The target is a fluoroacetyl-CoA-specific thioesterase-like domain-containing protein from Bacillota.

Target sequence: MEVDIIKNKITEGLSITYQKQTTASDAYVSNTSSIENLVSTPALLSMIVEASCNMLDSLIPQQYLTVGNKLELSHINPTLVGDTITLILTVEKVDGNKILLDIVGADSNGRICLGKYNKVIVERNKLMENAYKRSKDW

Starting minibinder: MTYDEAKEKAKGNPELKKAFEELAEVLKKHKIKEVIFPPADENTSPEEILKLVKSTKNALEALDD

Computed backbone of the complex, before any changes:
């Protein structure tokens, strides 16, 4: 794995501010109910993943990307659709190709989430090779 | 854009200067050394930058209880 990439650009204390004014597409929908006025946990998770990619993948060569292997999230308070969510992701630790991110999120009324997100830098071609190998009958 | 780039765009605006000073204290408390803000373009106003700075500060302060 290319450790030199991490030394140069992805270091402890690096942070991103991500904002999104939420829309109906971010609303809670389930098989048995929906809450059209509240932002869903899946939508919040999607924003977290996007923020992490925006911060990290732009800092490594194109043959690499970051993939998640563990996400812990407490979604503490509901956000009304239309409000703006602000996420702060911060590099807490870097260990070889492994990156631990701290997550905090807020809306206009205060804290809505906190968590930890483990990401790994991988080679794009090797990730795809592994996925294809797994999908073939053996 | 970086924190330093956003701060440079805020030159000459007293309200923004104060907001950046307040954010700097919170960043230090949370051991944050560099912040990437959403991309700026020619249409990014001082008001938009102020919202980003305040939102970042407020989100970090939510950790403090």

All structures and binding outcomes described here are computed predictions, and none has been measured in an experiment.

Trial 1 makes the replacements V35A/A62L in the starting design and gives a poorer predicted binder, so the start remains the baseline. V35, on the binder's strand, only grazes target S15 and T17, and alanine grazes S15 alone. In the binder's third helix, L62 keeps alanine's backbone hydrogen bond and packing with target R111 and also reaches G110. Alanine may support the strand less well than β-branched valine, but the effects of the two replacements cannot be separated.

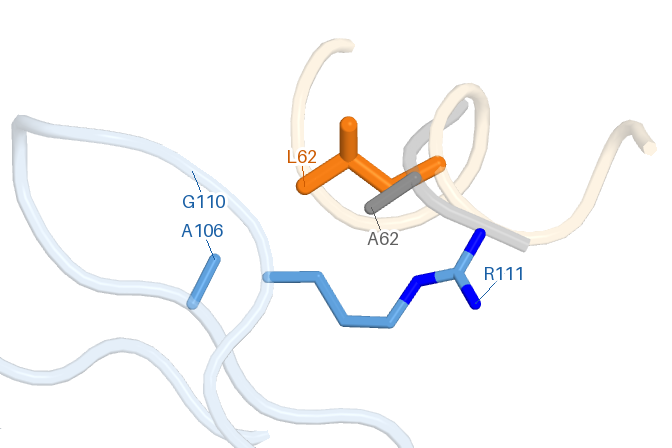
A62L beside target A106, G110 and R111, with the old side chain in gray, the new one in orange and target residues in blue. Throughout, dashed lines are the polar contacts of just the one model drawn; the description keeps to bonds found in a majority of the models.

Trial 2 introduces P38Y on the binder's strand, and the result is a far better predicted binder. Proline simply rests against target T17. Tyrosine packs against target I16, Y18 and N54, hydrogen-bonds to E50, and pairs its backbone with those of T17 and Q19. Unlike proline, it has a backbone NH to donate, so the gain probably combines longer strand pairing with a large ring whose hydroxyl can reach a carboxylate. P38Y joins the baseline.

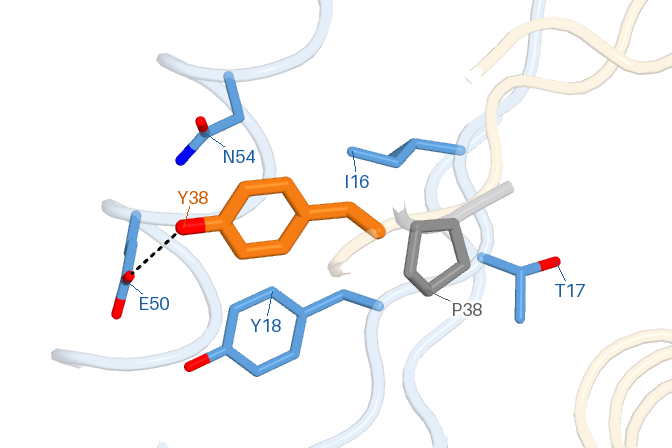
P38Y with target I16, T17, Y18, E50 and N54.

In trial 3, Y38S is predicted to be deleterious, and tyrosine stays. Serine retains the backbone hydrogen bonds to target T17 and Q19 and still touches I16, but gives up Y18, N54 and the bond to E50. Since the pairing survives, the comparison suggests that the tyrosine side chain makes a contribution of its own.

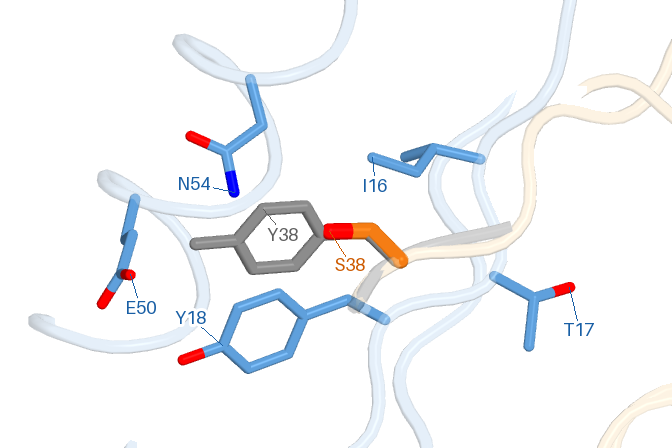
Y38S with target I16, T17, Y18, E50 and N54.

Trial 4, F37S/T56L, yields a much poorer predicted binder and is set aside. On the binder's strand, F37 lies against target T17, whereas serine only brushes Q19. In the third helix, T56 hydrogen-bonds to target T17 and packs against I88; leucine, lacking a hydroxyl, leans on T17 and Q19 instead. The binder shifts on the target, and its K33 and E34 lose their backbone bonds to target G13. Either replacement could be responsible.

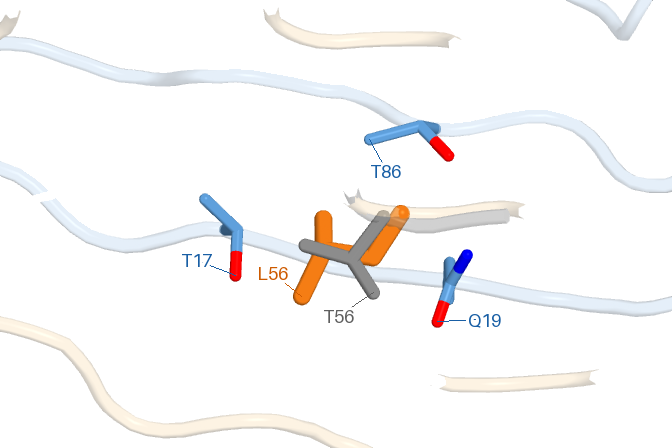
T56L near target T17, Q19 and T86, with the old binder laid onto the new pose.

Trial 5 combines Y38P/L63I, which is predicted to be strongly deleterious and leaves the baseline unchanged. Binder P38 touches target I16 but loses the backbone pairing with T17 and Q19, along with the contacts to Y18, E50 and N54. In the third helix, I63 meets target V104 just as leucine does. Trial 2 makes proline the likelier cause, although L63I is not tested alone.

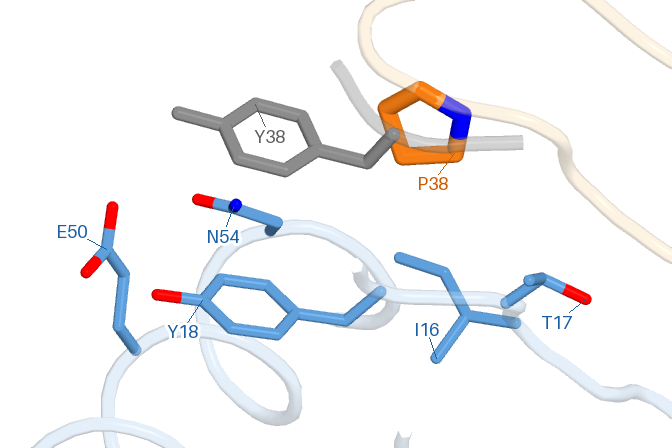
Y38P with target I16, T17, Y18, E50 and N54.

With F37A alone, trial 6 produces a far poorer predicted binder, so phenylalanine is retained. Alanine touches target I16 and makes a backbone hydrogen bond with T17, but the ring's packing against T17 is gone. The binder's neighboring Y38 also loses its packing against target I16 and N54. The phenyl ring may therefore both cover T17 and help hold the strand where Y38 fits well.

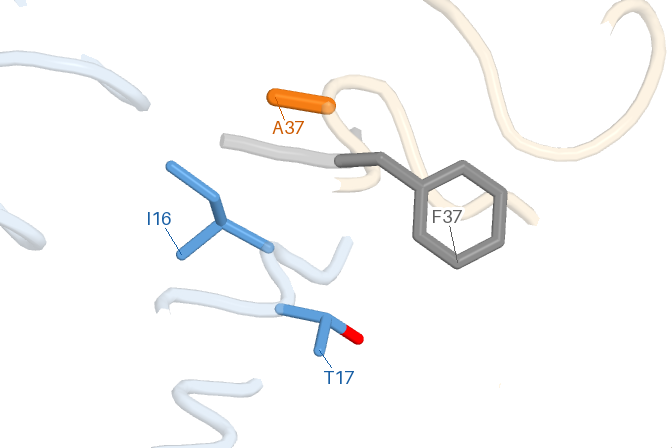
F37A beside target I16 and T17.

Trial 7 places E34P at the start of the binder's strand. It is predicted to be strongly deleterious and is dropped. E34 pairs through its backbone with target G13 and S15 and packs against L14, while proline keeps only the S15 bond. Binder I32 and I36 also lose packing against target S15 and M55, respectively. Proline's missing NH and constrained ring plausibly disrupt this end of the pairing.

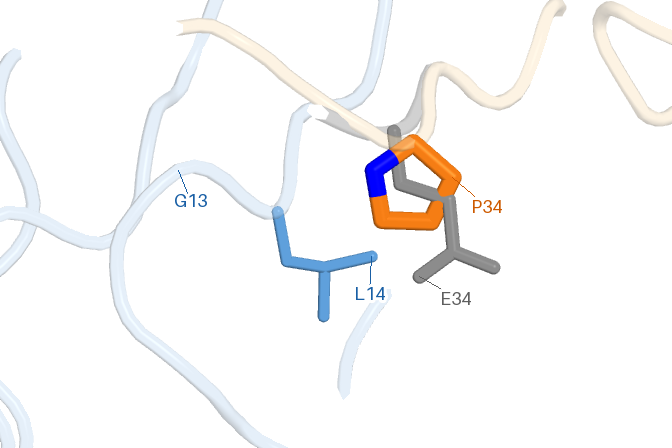
E34P beside target G13 and L14.

Trial 8 tests E34F/S55N, a pair predicted to be neutral and not carried forward. Binder F34 reproduces glutamate's backbone bonds to target G13 and S15 and its packing against L14. In the third helix, N55 hydrogen-bonds to target Q19 and rests on T86, as serine does. Unless opposing effects cancel, position 34 does not seem to need a negative charge, and position 55 accepts a somewhat larger polar group.

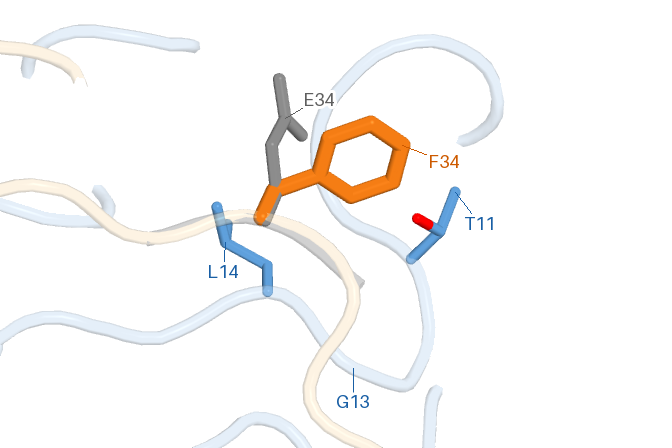
E34F with target T11, G13 and L14.

In trial 9, I32L makes the design a much poorer predicted binder, and the baseline stands. In the loop before the binder's strand, isoleucine packs against target S15, whereas leucine contacts T90. Binder K33 loses its packing against target G13, and binder E34 loses its backbone bond to the same residue. New contacts from the third helix to target T17 and R111 do not make up the difference. Moving the side chain's branch point appears enough to unsettle the entry to the strand.

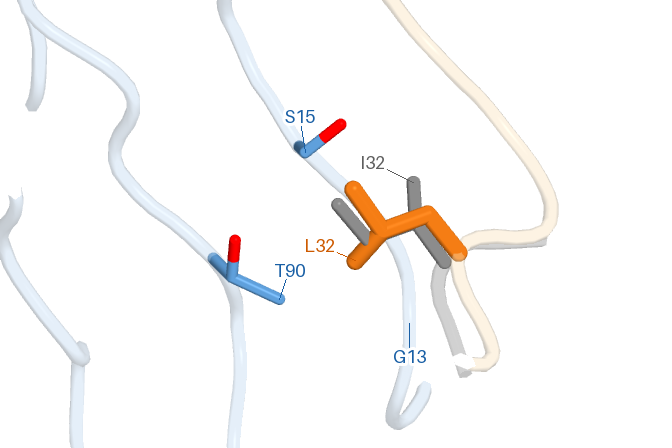
I32L with target G13, S15 and T90.

Trial 10 brings in E34R/A62S, which is predicted to be beneficial. Binder R34 keeps the pairing with target G13 and S15 and the packing against L14, and adds a hydrogen bond to the backbone of K9. Arginine's long side chain can donate to a backbone carbonyl, which glutamate's cannot. Binder A62 only grazes target R111 in the baseline, while S62 packs against it and forms a backbone hydrogen bond. Either change could account for the gain, and both join P38Y in the baseline.

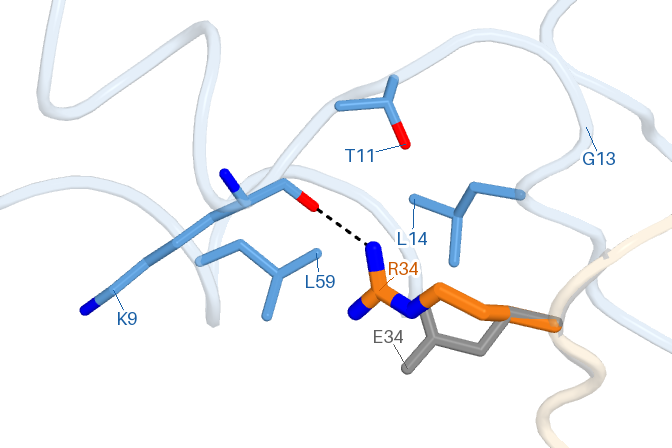
E34R with target K9, T11, G13, L14 and L59.

E42K, in trial 11, leaves predicted binding about the same and is not adopted. Position 42 lies in a binder loop, and neither glutamate nor lysine makes a lasting contact with the target. That probably explains why even a reversal of charge has so little effect.

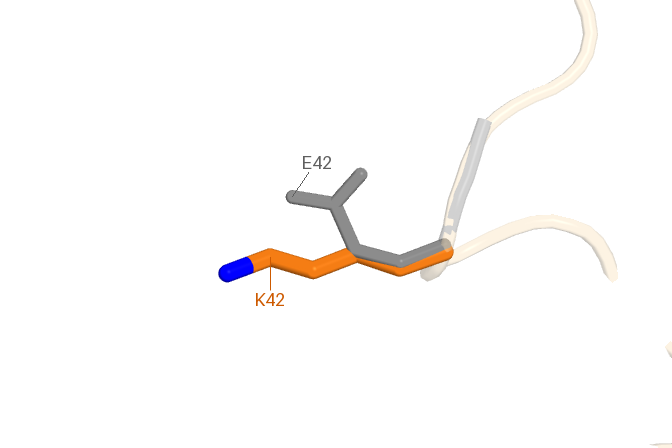
E42K, with no target residue close enough to be drawn.

Trial 12 alters the strand with R34M/I36N and gives a poorer predicted binder, so neither replacement is kept. Methionine preserves the backbone pairing and the contact with target L14 but loses the bond to K9. Asparagine likewise stays paired with target S15 and T17, yet loses isoleucine's packing against I16 and M55, a hydrophobic patch ill suited to an amide. Binder V35 gains packing against target S15 and I16. The lost side-chain contacts likely explain the decline, though their shares are unknown.

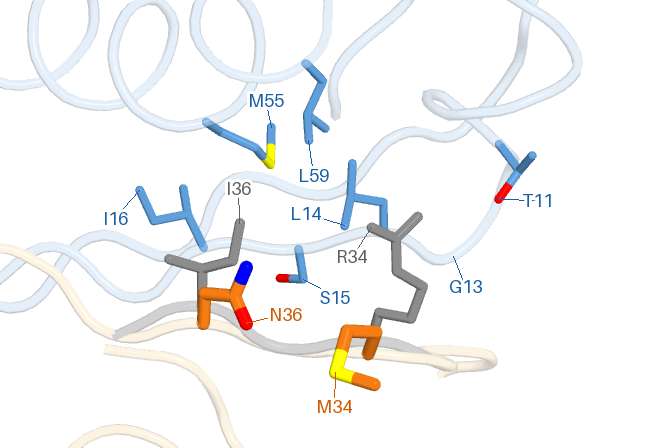
R34M/I36N with target T11, G13, L14, S15, I16, M55 and L59.

Trial 13 puts D65W at the binder's C-terminus, where it is predicted to be deleterious. Aspartate and tryptophan both make only glancing contact with target R111, so the contacts do not explain the result. Losing a negative charge near that arginine, or exposing a large ring, could play a part. The baseline keeps D65.

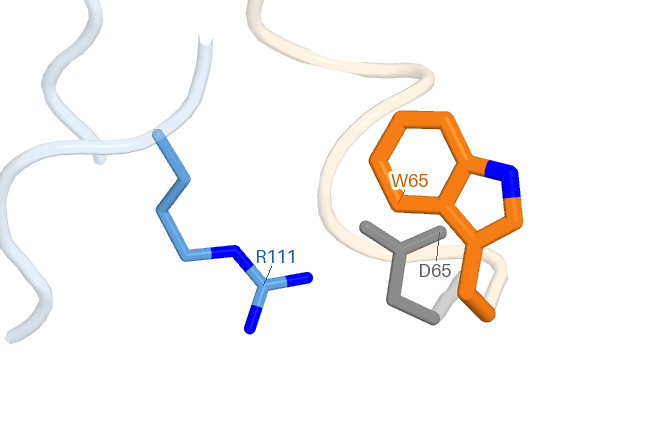
D65W beside target R111.

In trial 14, S55A is predicted to be neutral, and serine remains in the baseline. Alanine still sits against target T86 but cannot make serine's hydrogen bond to target Q19. That bond seems to add little, perhaps because water can satisfy the same polar groups about as well.

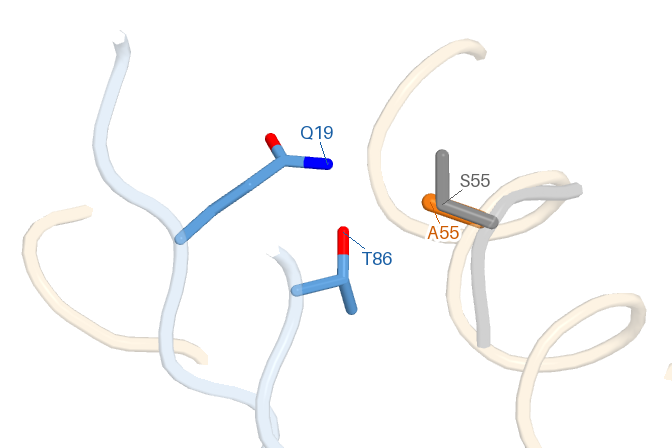
S55A beside target Q19 and T86.

Trial 15 makes the strand replacement F37Y. The design is a poorer predicted binder and is discarded. Both rings pack against target T17, so the contacts offer no clear reason. The added hydroxyl may be poorly accommodated; together with the serine and alanine variants, this points to a preference for a large, nonpolar ring at binder position 37.

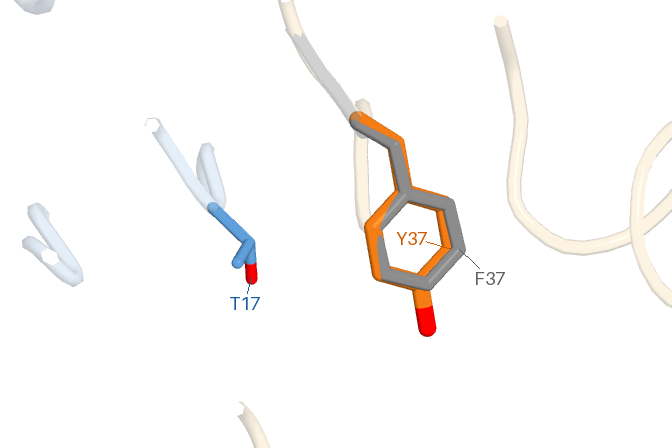
F37Y beside target T17.

The loop replacements K31R/I32L of trial 16 are predicted to be deleterious and are not retained. At binder position 31, arginine skims target G13 just as lysine does. Binder I32 touches target G13, S15 and T90 only lightly in this baseline, and leucine packs more fully against S15 and T90. However, binder K33 loses its packing against target G13, and binder T56 its hydrogen bond to target T17. As in trial 9, leucine may disturb contacts elsewhere, though K31R could also contribute.

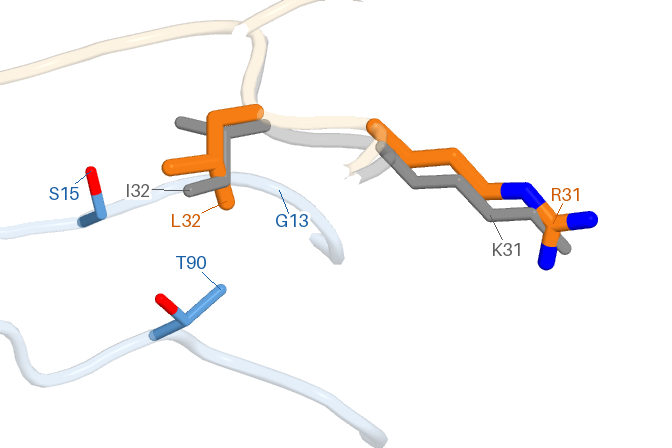
K31R/I32L with target G13, S15 and T90.

Trial 17, K31G/D65Q, is neither a better nor a poorer predicted binder, and the baseline holds. Binder G31 stays in faint contact with target G13, while binder Q65 loses aspartate's marginal contact with target R111. Both positions appear peripheral. Glutamine also removes the negative charge at position 65, so charge loss alone is an unlikely explanation for the D65W result.

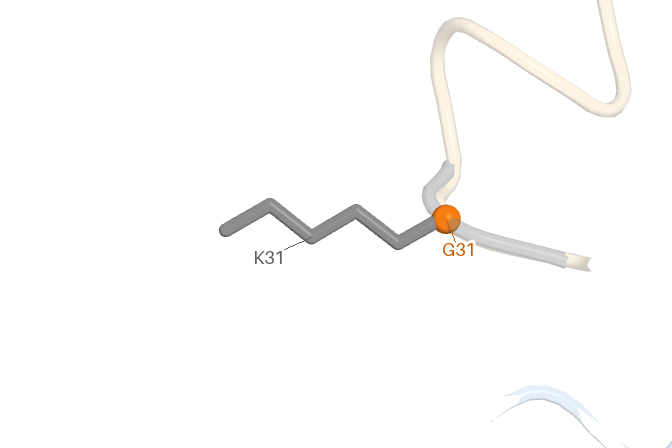
K31G, with no target residue near enough to be shown.

The best design overall comes from trial 10 and carries E34R/P38Y/A62S. It is a far better predicted binder than the start, and its interface is modelled with confidence.

Final sequence: MTYDEAKEKAKGNPELKKAFEELAEVLKKHKIKRVIFYPADENTSPEEILKLVKSTKNALESLDD

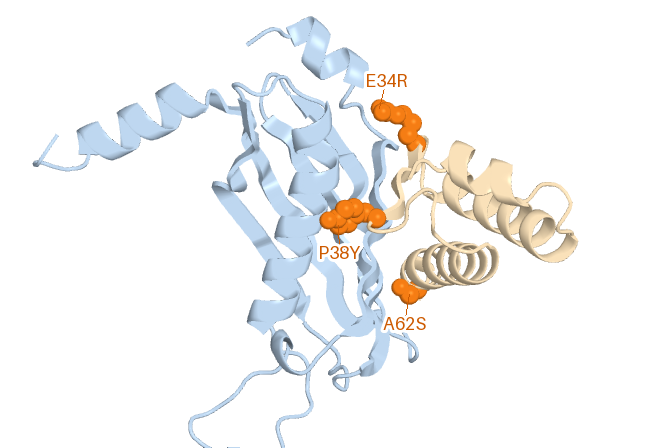
The whole final complex, with the target in pale blue, the binder in pale orange and the side chains of E34R/P38Y/A62S as orange spheres.

Against this target, the predictions favor a binder whose residues 33 to 38 pair, backbone to backbone, with target G13, S15, T17 and Q19. The clearest side-chain preference is for tyrosine at binder position 38, which packs against target I16, Y18 and N54 and hydrogen-bonds to E50. Phenylalanine is favored at 37, over target T17, and isoleucine is preferred to leucine at 32. Evidence from paired replacements also supports a hydrophobic residue at 36, facing target I16 and M55, and arginine at 34, reaching the backbone of target K9.

The binder's third helix supplies the rest of the modelled interface. Its T56 hydrogen-bonds to target T17 and joins binder A59 and L60 around target I88, while its L52 and L63 lie against target Q19 and V104, respectively. A small residue such as serine appears to suit position 62, beside target R111, although it is never tested alone. Binder positions 31, 42 and 55 look tolerant. The predictions argue against proline at 34 or 38, small side chains at 37 or 38, tyrosine at 37 and tryptophan at 65, and, less certainly, against a polar residue at 36 or leucine at 56.